Designing a nanobody against a Cyclobacteriaceae outer membrane barrel

The target, an outer membrane protein with a beta-barrel domain from Cyclobacteriaceae: MRYILILFFGLVSFGQAFSQVQVGVYHSGLSSQVGVGTNIEKKFFGEIRFLATDRLELDFGAEAIGQYNFYQSEWYNLHGGLMIGYYGDGAVGLPFGATIKPISAFQRLGILMEATPYILSDQFFLRGNIGLRMRLGGD

The starting binder, a nanobody (VHH): EVQLVESGGGLVQTGGSLRLSCTASGSLSRLYKMGWYRQVPGTQYELVAGITNSGVTNYEDSVKGRFTISRDNAKNTLYLQMNSLKPEDTGMYYCAGRPDIDSPASWGQGTQVTVSS

Predicted complex (target, then binder):
Amino acid sequence: MRYILILFFGLVSFGQAFSQVQVGVYHSGLSSQVGVGTNIEKKFFGEIRFLATDRLELDFGAEAIGQYNFYQSEWYNLHGGLMIGYYGDGAVGLPFGATIKPISAFQRLGILMEATPYILSDQFFLRGNIGLRMRLGGD
Amino acid sequence: EVQLVESGGGLVQTGGSLRLSCTASGSLSRLYKMGWYRQVPGTQYELVAGITNSGVTNYEDSVKGRFTISRDNAKNTLYLQMNSLKPEDTGMYYCAGRPDIDSPASWGQGTQVTVSS
Repeated sequence: MRYILILFFGLVSFGQAFSQVQVGVYHSGLSSQVGVGTNIEKKFFGEIRFLATDRLELDFGAEAIGQYNFYQSEWYNLHGGLMIGYYGDGAVGLPFGATIKPISAFQRLGILMEATPYILSDQFFLRGNIGLRMRLGGD
Repeated sequence: EVQLVESGGGLVQTGGSLRLSCTASGSLSRLYKMGWYRQVPGTQYELVAGITNSGVTNYEDSVKGRFTISRDNAKNTLYLQMNSLKPEDTGMYYCAGRPDIDSPASWGQGTQVTVSS
């Protein structure tokens, strides 16, 4: 049963990743981020994000994120998921957020508002993200 | 909030050695990444060496093989062993560390390293 479910999710996500791509730029606290991912209008979607800190002590990180849209409408989606990050040490988090689609004629553009509780070096942190994301490719 | 204090700087001849120390007011394990930075006045800060809580190190190319970063958890101290010093290593050396990628770093006051020819 478990292997069939894993295979099913893999095949669905893989097929949808090839149909449409999204890109995003985000900001939180002292970091800026760029992301590339799958179609955010699918029930399940994924994203890889690269993070950079401020210029005085430049630091970099990467995150792999899988998300589930538990509510979707014309104006916004609500999503939650899992984040695995690496900033020199490993991190695990639970991103939860909304993608606001403020222009009904142009729903490819979204505003991300996201909160991510996460653990790094056996300590708990909470990160808030805001940014823009855009689906590339047609419907 | 973690406070960092550097020591061990000074004047040394080319080819000499120095060991810098950085003592933290709290546990070093609360800082997922620590490092030594240097600045010659009128220039930008540069990372000299870094170390993560898990022990992964990185070095600037110009100091590889000459400098060694390490930490002593029992003494709550970060070290920079500097061997085969050159005049271009002259500068103000700062200890810095941060608890996560999205938080501001804590910085020490700096310690001067001067390498004479």

The site combined strands and loops. The target's strands presented aromatic and greasy side chains, including L51, F60, Y86, Y118, L120 and F125, alongside polar S31, Q123 and R127. Its loops supplied S28 to L30, Y87 and G88, and the acids E57, D59, D89 and D122. Numbering runs sequentially along each chain, with no antibody scheme.

All structures and effects on binding here were computed, and none was tested experimentally. Each round edited the best design so far, called the reference, and was compared with it.

Round 1 made S103A and P104T in the binder's CDR3. S103 only grazed target L30, while P104 rested against it. The modelled interface was essentially unchanged, and the starting design remained the reference. Both new residues merely brushed L30, suggesting that the proline's contact contributed little.

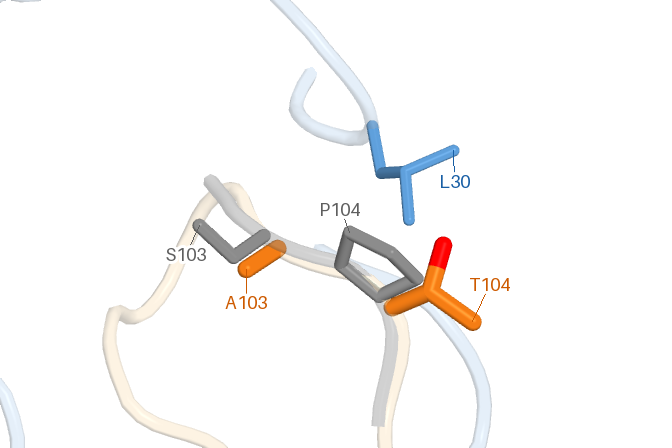
S103A and P104T beside target L30, with old side chains in gray, new ones in orange and target residues in blue. Throughout, dashed lines are the polar contacts of just the one model drawn; the text goes by what most predictions agree on, which may be fewer bonds.

Round 2 combined Y32M in CDR1 with D100L in CDR3. Y32 had hydrogen-bonded to target D59 and lain against Y87 and L120, while D100 bonded to target Y118 and touched F125. The pair was computed to be strongly unfavorable and was dropped. No reliable binding mode emerged. Both edits removed hydrogen-bonding groups, but their effects could not be separated.

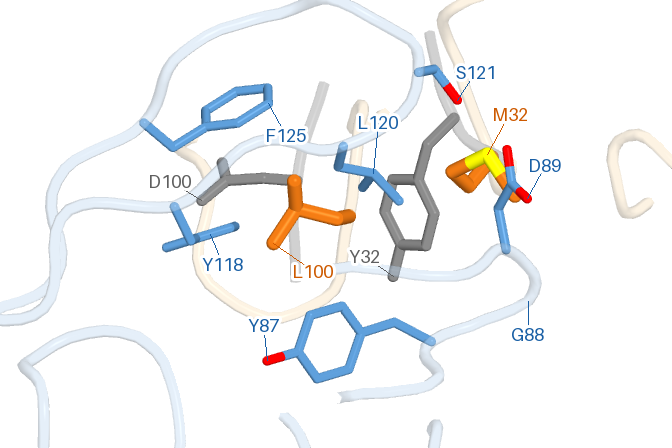
Y32M and D100L with target Y87, Y118, L120 and F125.

Round 3 tried S103K alone, lengthening the serine that skimmed target L30. The modelled interface improved, and this became the reference. K103 reached target F125, probably using its hydrocarbon stem against the ring, while binder P99 lost its packing there. Binder N53 also gained a hydrogen bond to target D89, and binder D100 a contact with target L120.

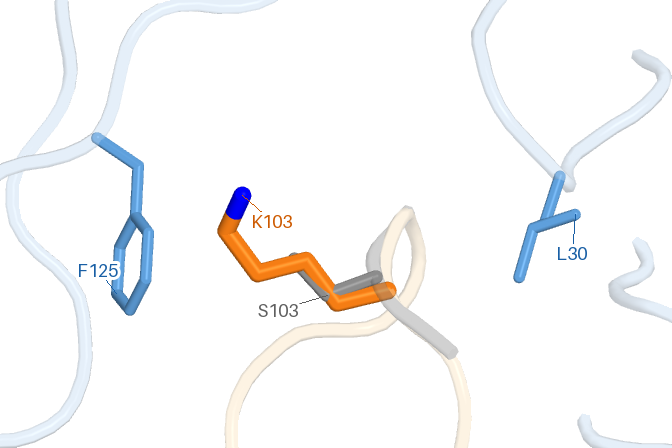
S103K with target L30 and F125.

Round 4 paired Y32L with D102L. Y32 still engaged target D59, Y87 and L120, as well as G88. D102, in CDR3, hydrogen-bonded to target S28 and S31 and the backbone of G29 through S31, next to R127. The variant was predicted to bind far more weakly and was discarded. It could not be placed with confidence. Leucine cannot replace a carboxylate cradled by hydroxyls and backbone amides, though losing the tyrosine may also have mattered.

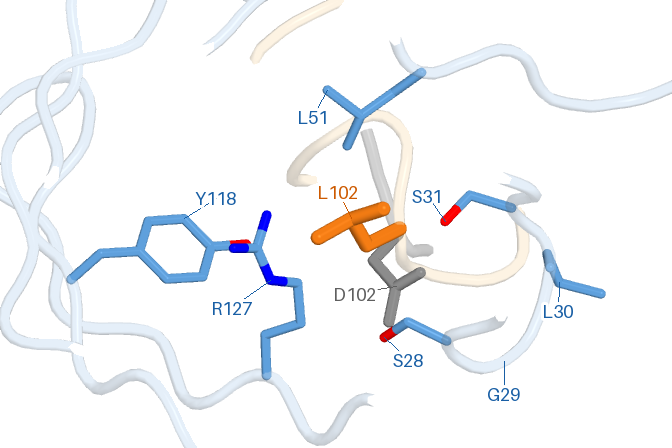
D102L with target S28, G29, L30, S31 and R127.

Round 5 introduced S29T in CDR1 and D100I. S29 had hardly met target S121, whereas D100 bonded to target Y118 and sat against L120 and F125. The modelled interface deteriorated, so the reference stood. T29 made a backbone hydrogen bond to target Q123 as binder R30 lost its own, and I100 kept only F125. Losing the Y118 bond is a plausible cause, although CDR2's contacts with target D89 also rearranged.

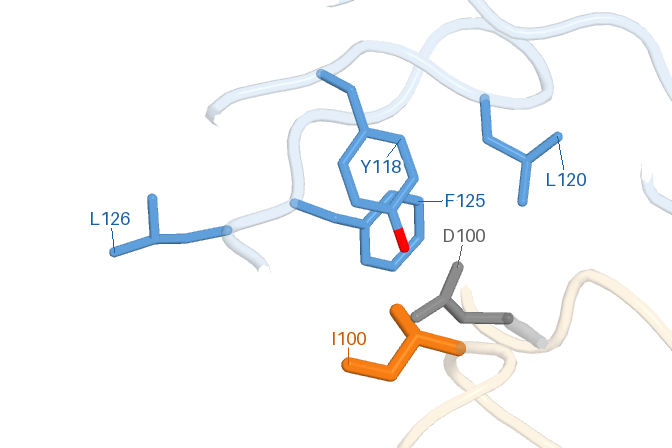
D100I with target Y118, L120 and F125.

Round 6 combined S29Y with D100I, replacing the same lightly engaged serine and the same partner of target Y118. This was computed to be highly unfavorable and was not kept. The complex had no dependable geometry. Since only position 29 differed from the previous variant, tyrosine was tolerated less well than threonine in that background, perhaps because of its bulk.

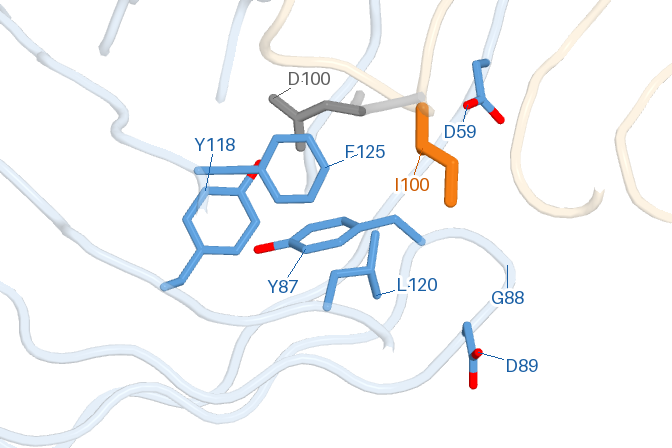
D100I with target Y87, Y118, L120 and F125.

Round 7 made K33D in CDR1 and D102G. K33 had formed a salt bridge with target D59, and D102 held the target's S28 to S31 segment. Predicted binding weakened greatly, and the edits were abandoned. No convincing complex formed. Putting an acid opposite an acid and deleting a richly bonded side chain could each have been responsible.

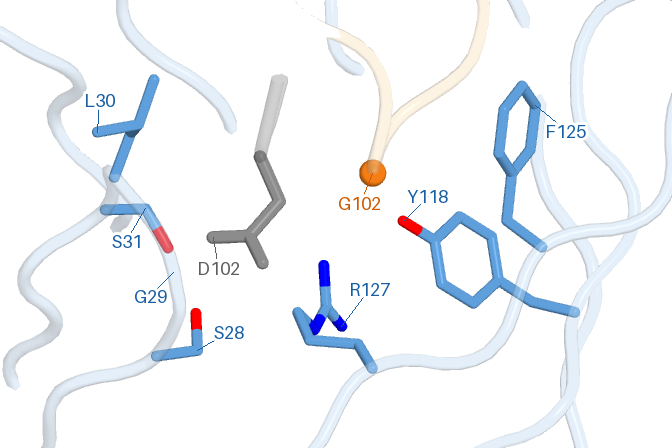
D102G, overlaid on the reference's pose, with target S28 to S31 and R127.

Round 8 tested N53R in CDR2 and A105L in CDR3. N53 hydrogen-bonded to target D89, and A105 touched target E57, bonding to it through the backbone. The design was predicted to bind more weakly, leaving the reference in place. R53 gained a salt bridge to target D122 and contact with S121, but held D89 only through its backbone. L105 lost the E57 hydrogen bond, and binder D102 its bond to target G29. The new salt bridge apparently did not cover these losses.

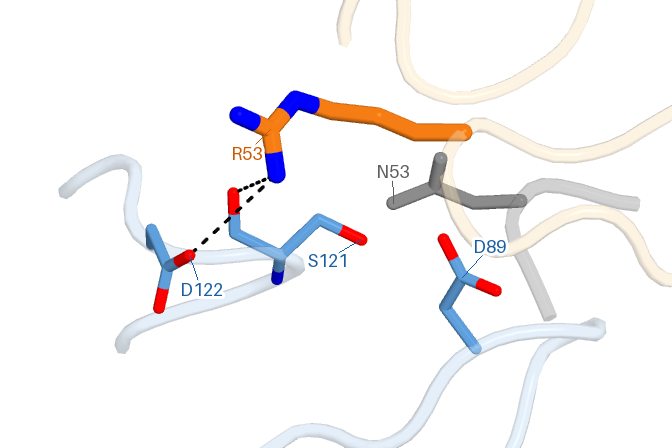
N53R with target D89, S121 and D122.

Round 9 changed a single CDR3 residue, I101E, where isoleucine had leaned on target Y87. The modelled interface deteriorated sharply, and isoleucine was retained. The variant found no trustworthy placement. Most likely the edit forced a charge into a hydrophobic patch, where shedding its water would be costly.

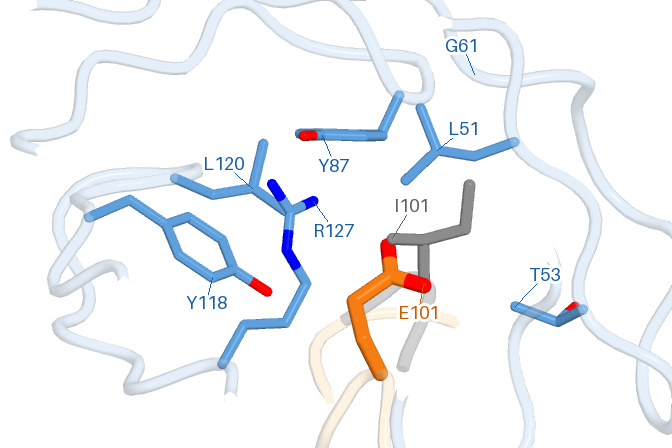
I101E with target L51, T53, Y87, Y118 and L120.

Round 10 made K103L, replacing the lysine lying on target F125. Predicted binding stayed about the same, and the reference kept its lysine. Leucine contacted F125 too, which suggests that this position benefited from nonpolar reach more than from positive charge.

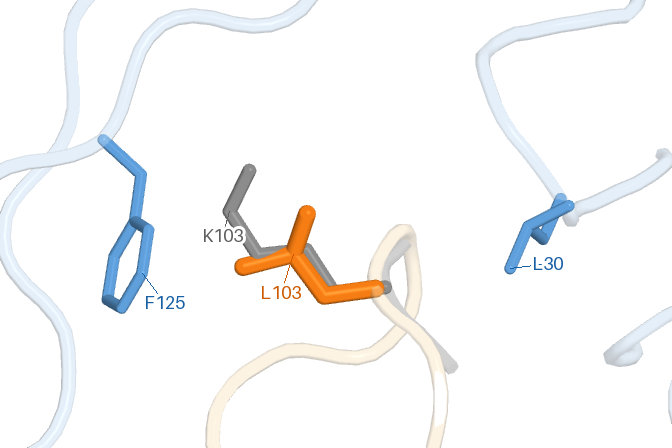
K103L with target L30 and F125.

Round 11 tried N53L, at the asparagine bonded to target D89. The edit was computed to be unfavorable and was set aside. L53 touched target S121 instead, and binder T52 and S54 took up bonds to D89. Meanwhile binder R30 lost its bond to target Q123, and binder D100 its packing with target Y118 and L120. The asparagine's bond may have helped seat the whole binder, consistent with round 8.

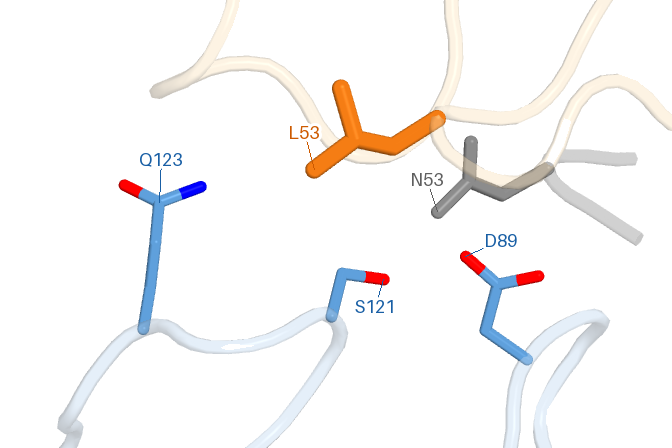
N53L with target D89, S121 and Q123.

Round 12 joined S54V in CDR2 with D102T. S54 had only glancing contact with target Y86 and G88, while D102 was bonded into the target's S28 to S31 segment. The variant was predicted to bind much more weakly and went no further. Its position on the target was unresolved. Threonine, though polar, probably could not reproduce the carboxylate's network, but valine may have shared the blame.

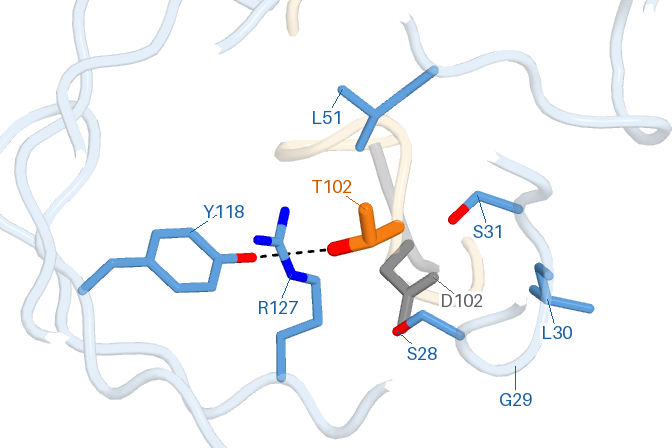
D102T with target S28 to S31 and R127.

Round 13 made Y32K and, in CDR3, P99A. Y32 bonded to target D59 and lay along Y87, G88 and L120, while P99 only skirted target L120, Q123 and F125. The pair was computed to be favorable and became the reference. K32 preserved the tyrosine's packing, extended to target S121 and hydrogen-bonded to Q123, while A99 stayed marginal. Binder K33 gained target Y87, G88 and a bond to the F60 backbone, although bonds from binder R30 to target Q123 and binder D102 to target G29 disappeared. A long stem with a polar tip seemed to suit position 32, but removing the proline could also have helped.

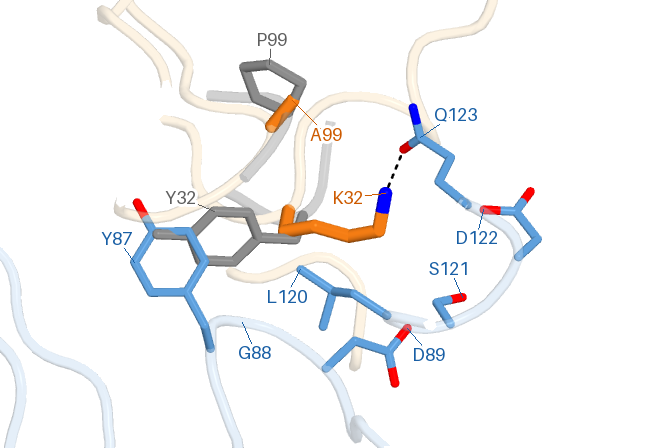
Y32K and P99A with target Y87, G88, L120, S121, D122 and Q123.

Round 14 edited CDR2 with T52E and S54T. T52 touched target G88, and S54 by now hydrogen-bonded to target Y86 and the G88 backbone. The design was predicted to bind more tightly and took over as the reference. E52 added packing and a hydrogen bond to Y86. T54 kept the Y86 bond and the backbone pairing with G88, and also pressed against Y86 and target D89. Together they probably enclosed the tyrosine more fully.

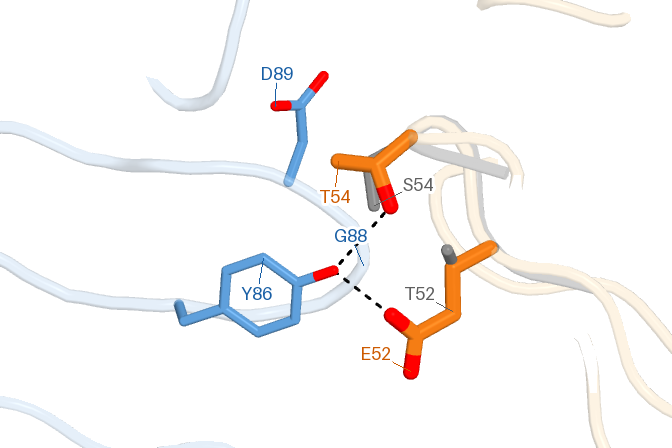
T52E and S54T with target Y86, G88 and D89.

Round 15 made the reversions K32Y and T54S. K32 spanned the target's Y87 and L120, bonded to Q123 and now formed a salt bridge with D122, while T54 engaged target Y86, G88 and D89. The modelled interface deteriorated, and both reversions were rejected. Y32 regained target D59 but gave up D122 and Q123, S54 kept its hydrogen bonds with less packing, and binder K33 lost its recent gains. This supported K32 and T54 jointly, without isolating either.

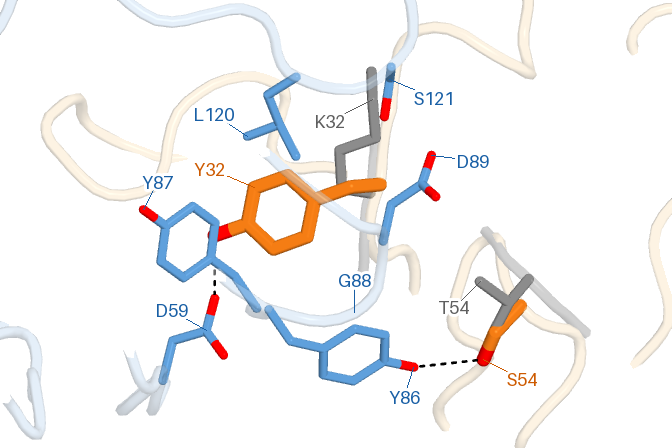
K32Y and T54S with target D59, Y86, Y87, G88, D89 and L120.

Round 16 combined R30S in CDR1 with P104F. R30 had rested on target Q123, and P104 on target L30. The combination was computed to be very unfavorable and was discarded. No credible docking remained, which these modest contacts do not readily explain. Threonine had been tolerated at 104 in round 1, so phenylalanine's bulk or the missing arginine are candidates.

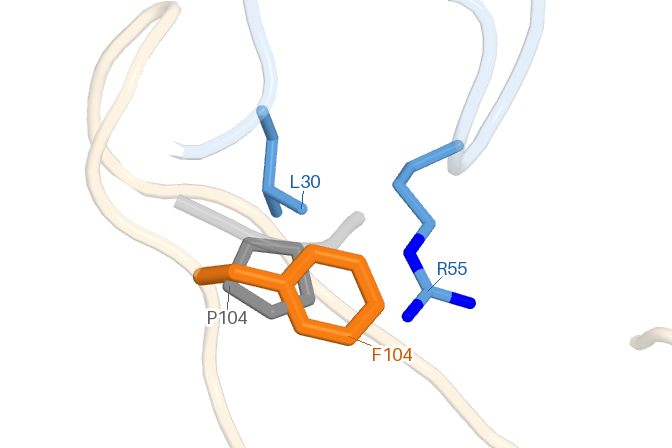
P104F with target L30 and R55.

Round 17 made E52L and V56R in CDR2. E52 bonded to target Y86 and touched G88, whereas V56 scarcely reached Y86. Predicted binding fell steeply, and the reference was kept. The model could not settle on a complex. Leucine forfeited the hydrogen bond, but the earlier threonine had managed without it, so leucine's shape or the added arginine may have mattered more.

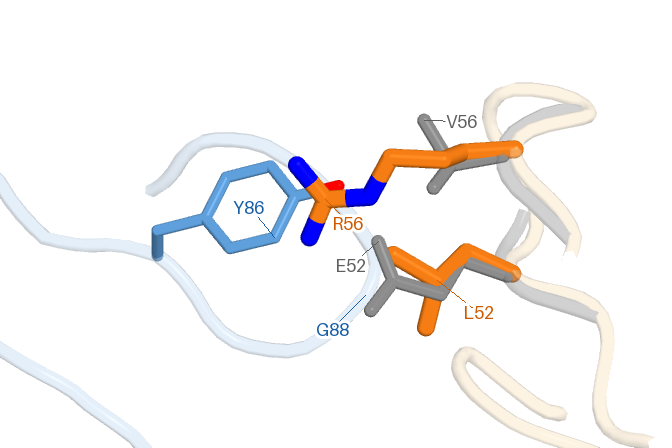
E52L and V56R, overlaid on the reference's pose, with target Y86 and G88.

The best design overall came from round 14 and carried Y32K, T52E, S54T, P99A and S103K. It was predicted to bind far more tightly than the start, with a confidently modelled interface.

Its sequence: EVQLVESGGGLVQTGGSLRLSCTASGSLSRLKKMGWYRQVPGTQYELVAGIENTGVTNYEDSVKGRFTISRDNAKNTLYLQMNSLKPEDTGMYYCAGRADIDKPASWGQGTQVTVSS

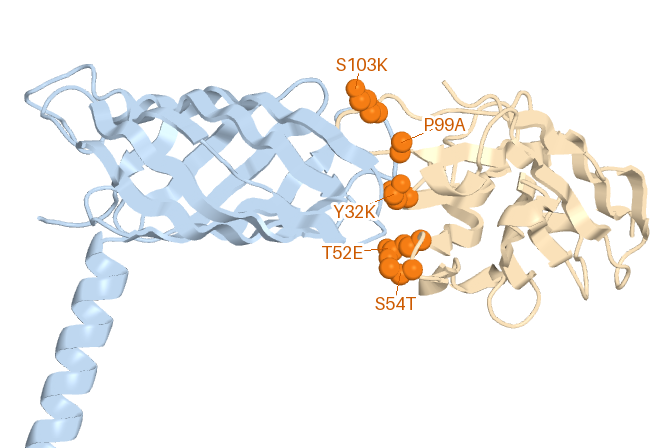
The final complex, with the target in pale blue, the binder in pale orange and side chains differing from the start as orange spheres.

The predictions favor a CDR3 that matches the target's alternating chemistry. Binder D100 bonds to target Y118, hydrophobic I101 sits among target L51, A52, F60 and Y87, and D102 bonds into the target's S28 to S31 segment while pairing with R127. Position 103 needs enough nonpolar length to reach target F125, from either lysine or leucine. In CDR1, the favored lysines at 32 and 33 lay their stems along target Y87 and G88 and reach polar partners, with K32 meeting target D122 and Q123. In CDR2, polar E52, N53 and T54 grip the target's Y86 to D89 stretch.

The clearest things to avoid are an acid at binder position 101 and leucine at 53. Replacing D100 or D102, reversing the charge at 33, and adding bulk at 29, 56 or 104 were also disfavored, though only ever tried alongside another edit.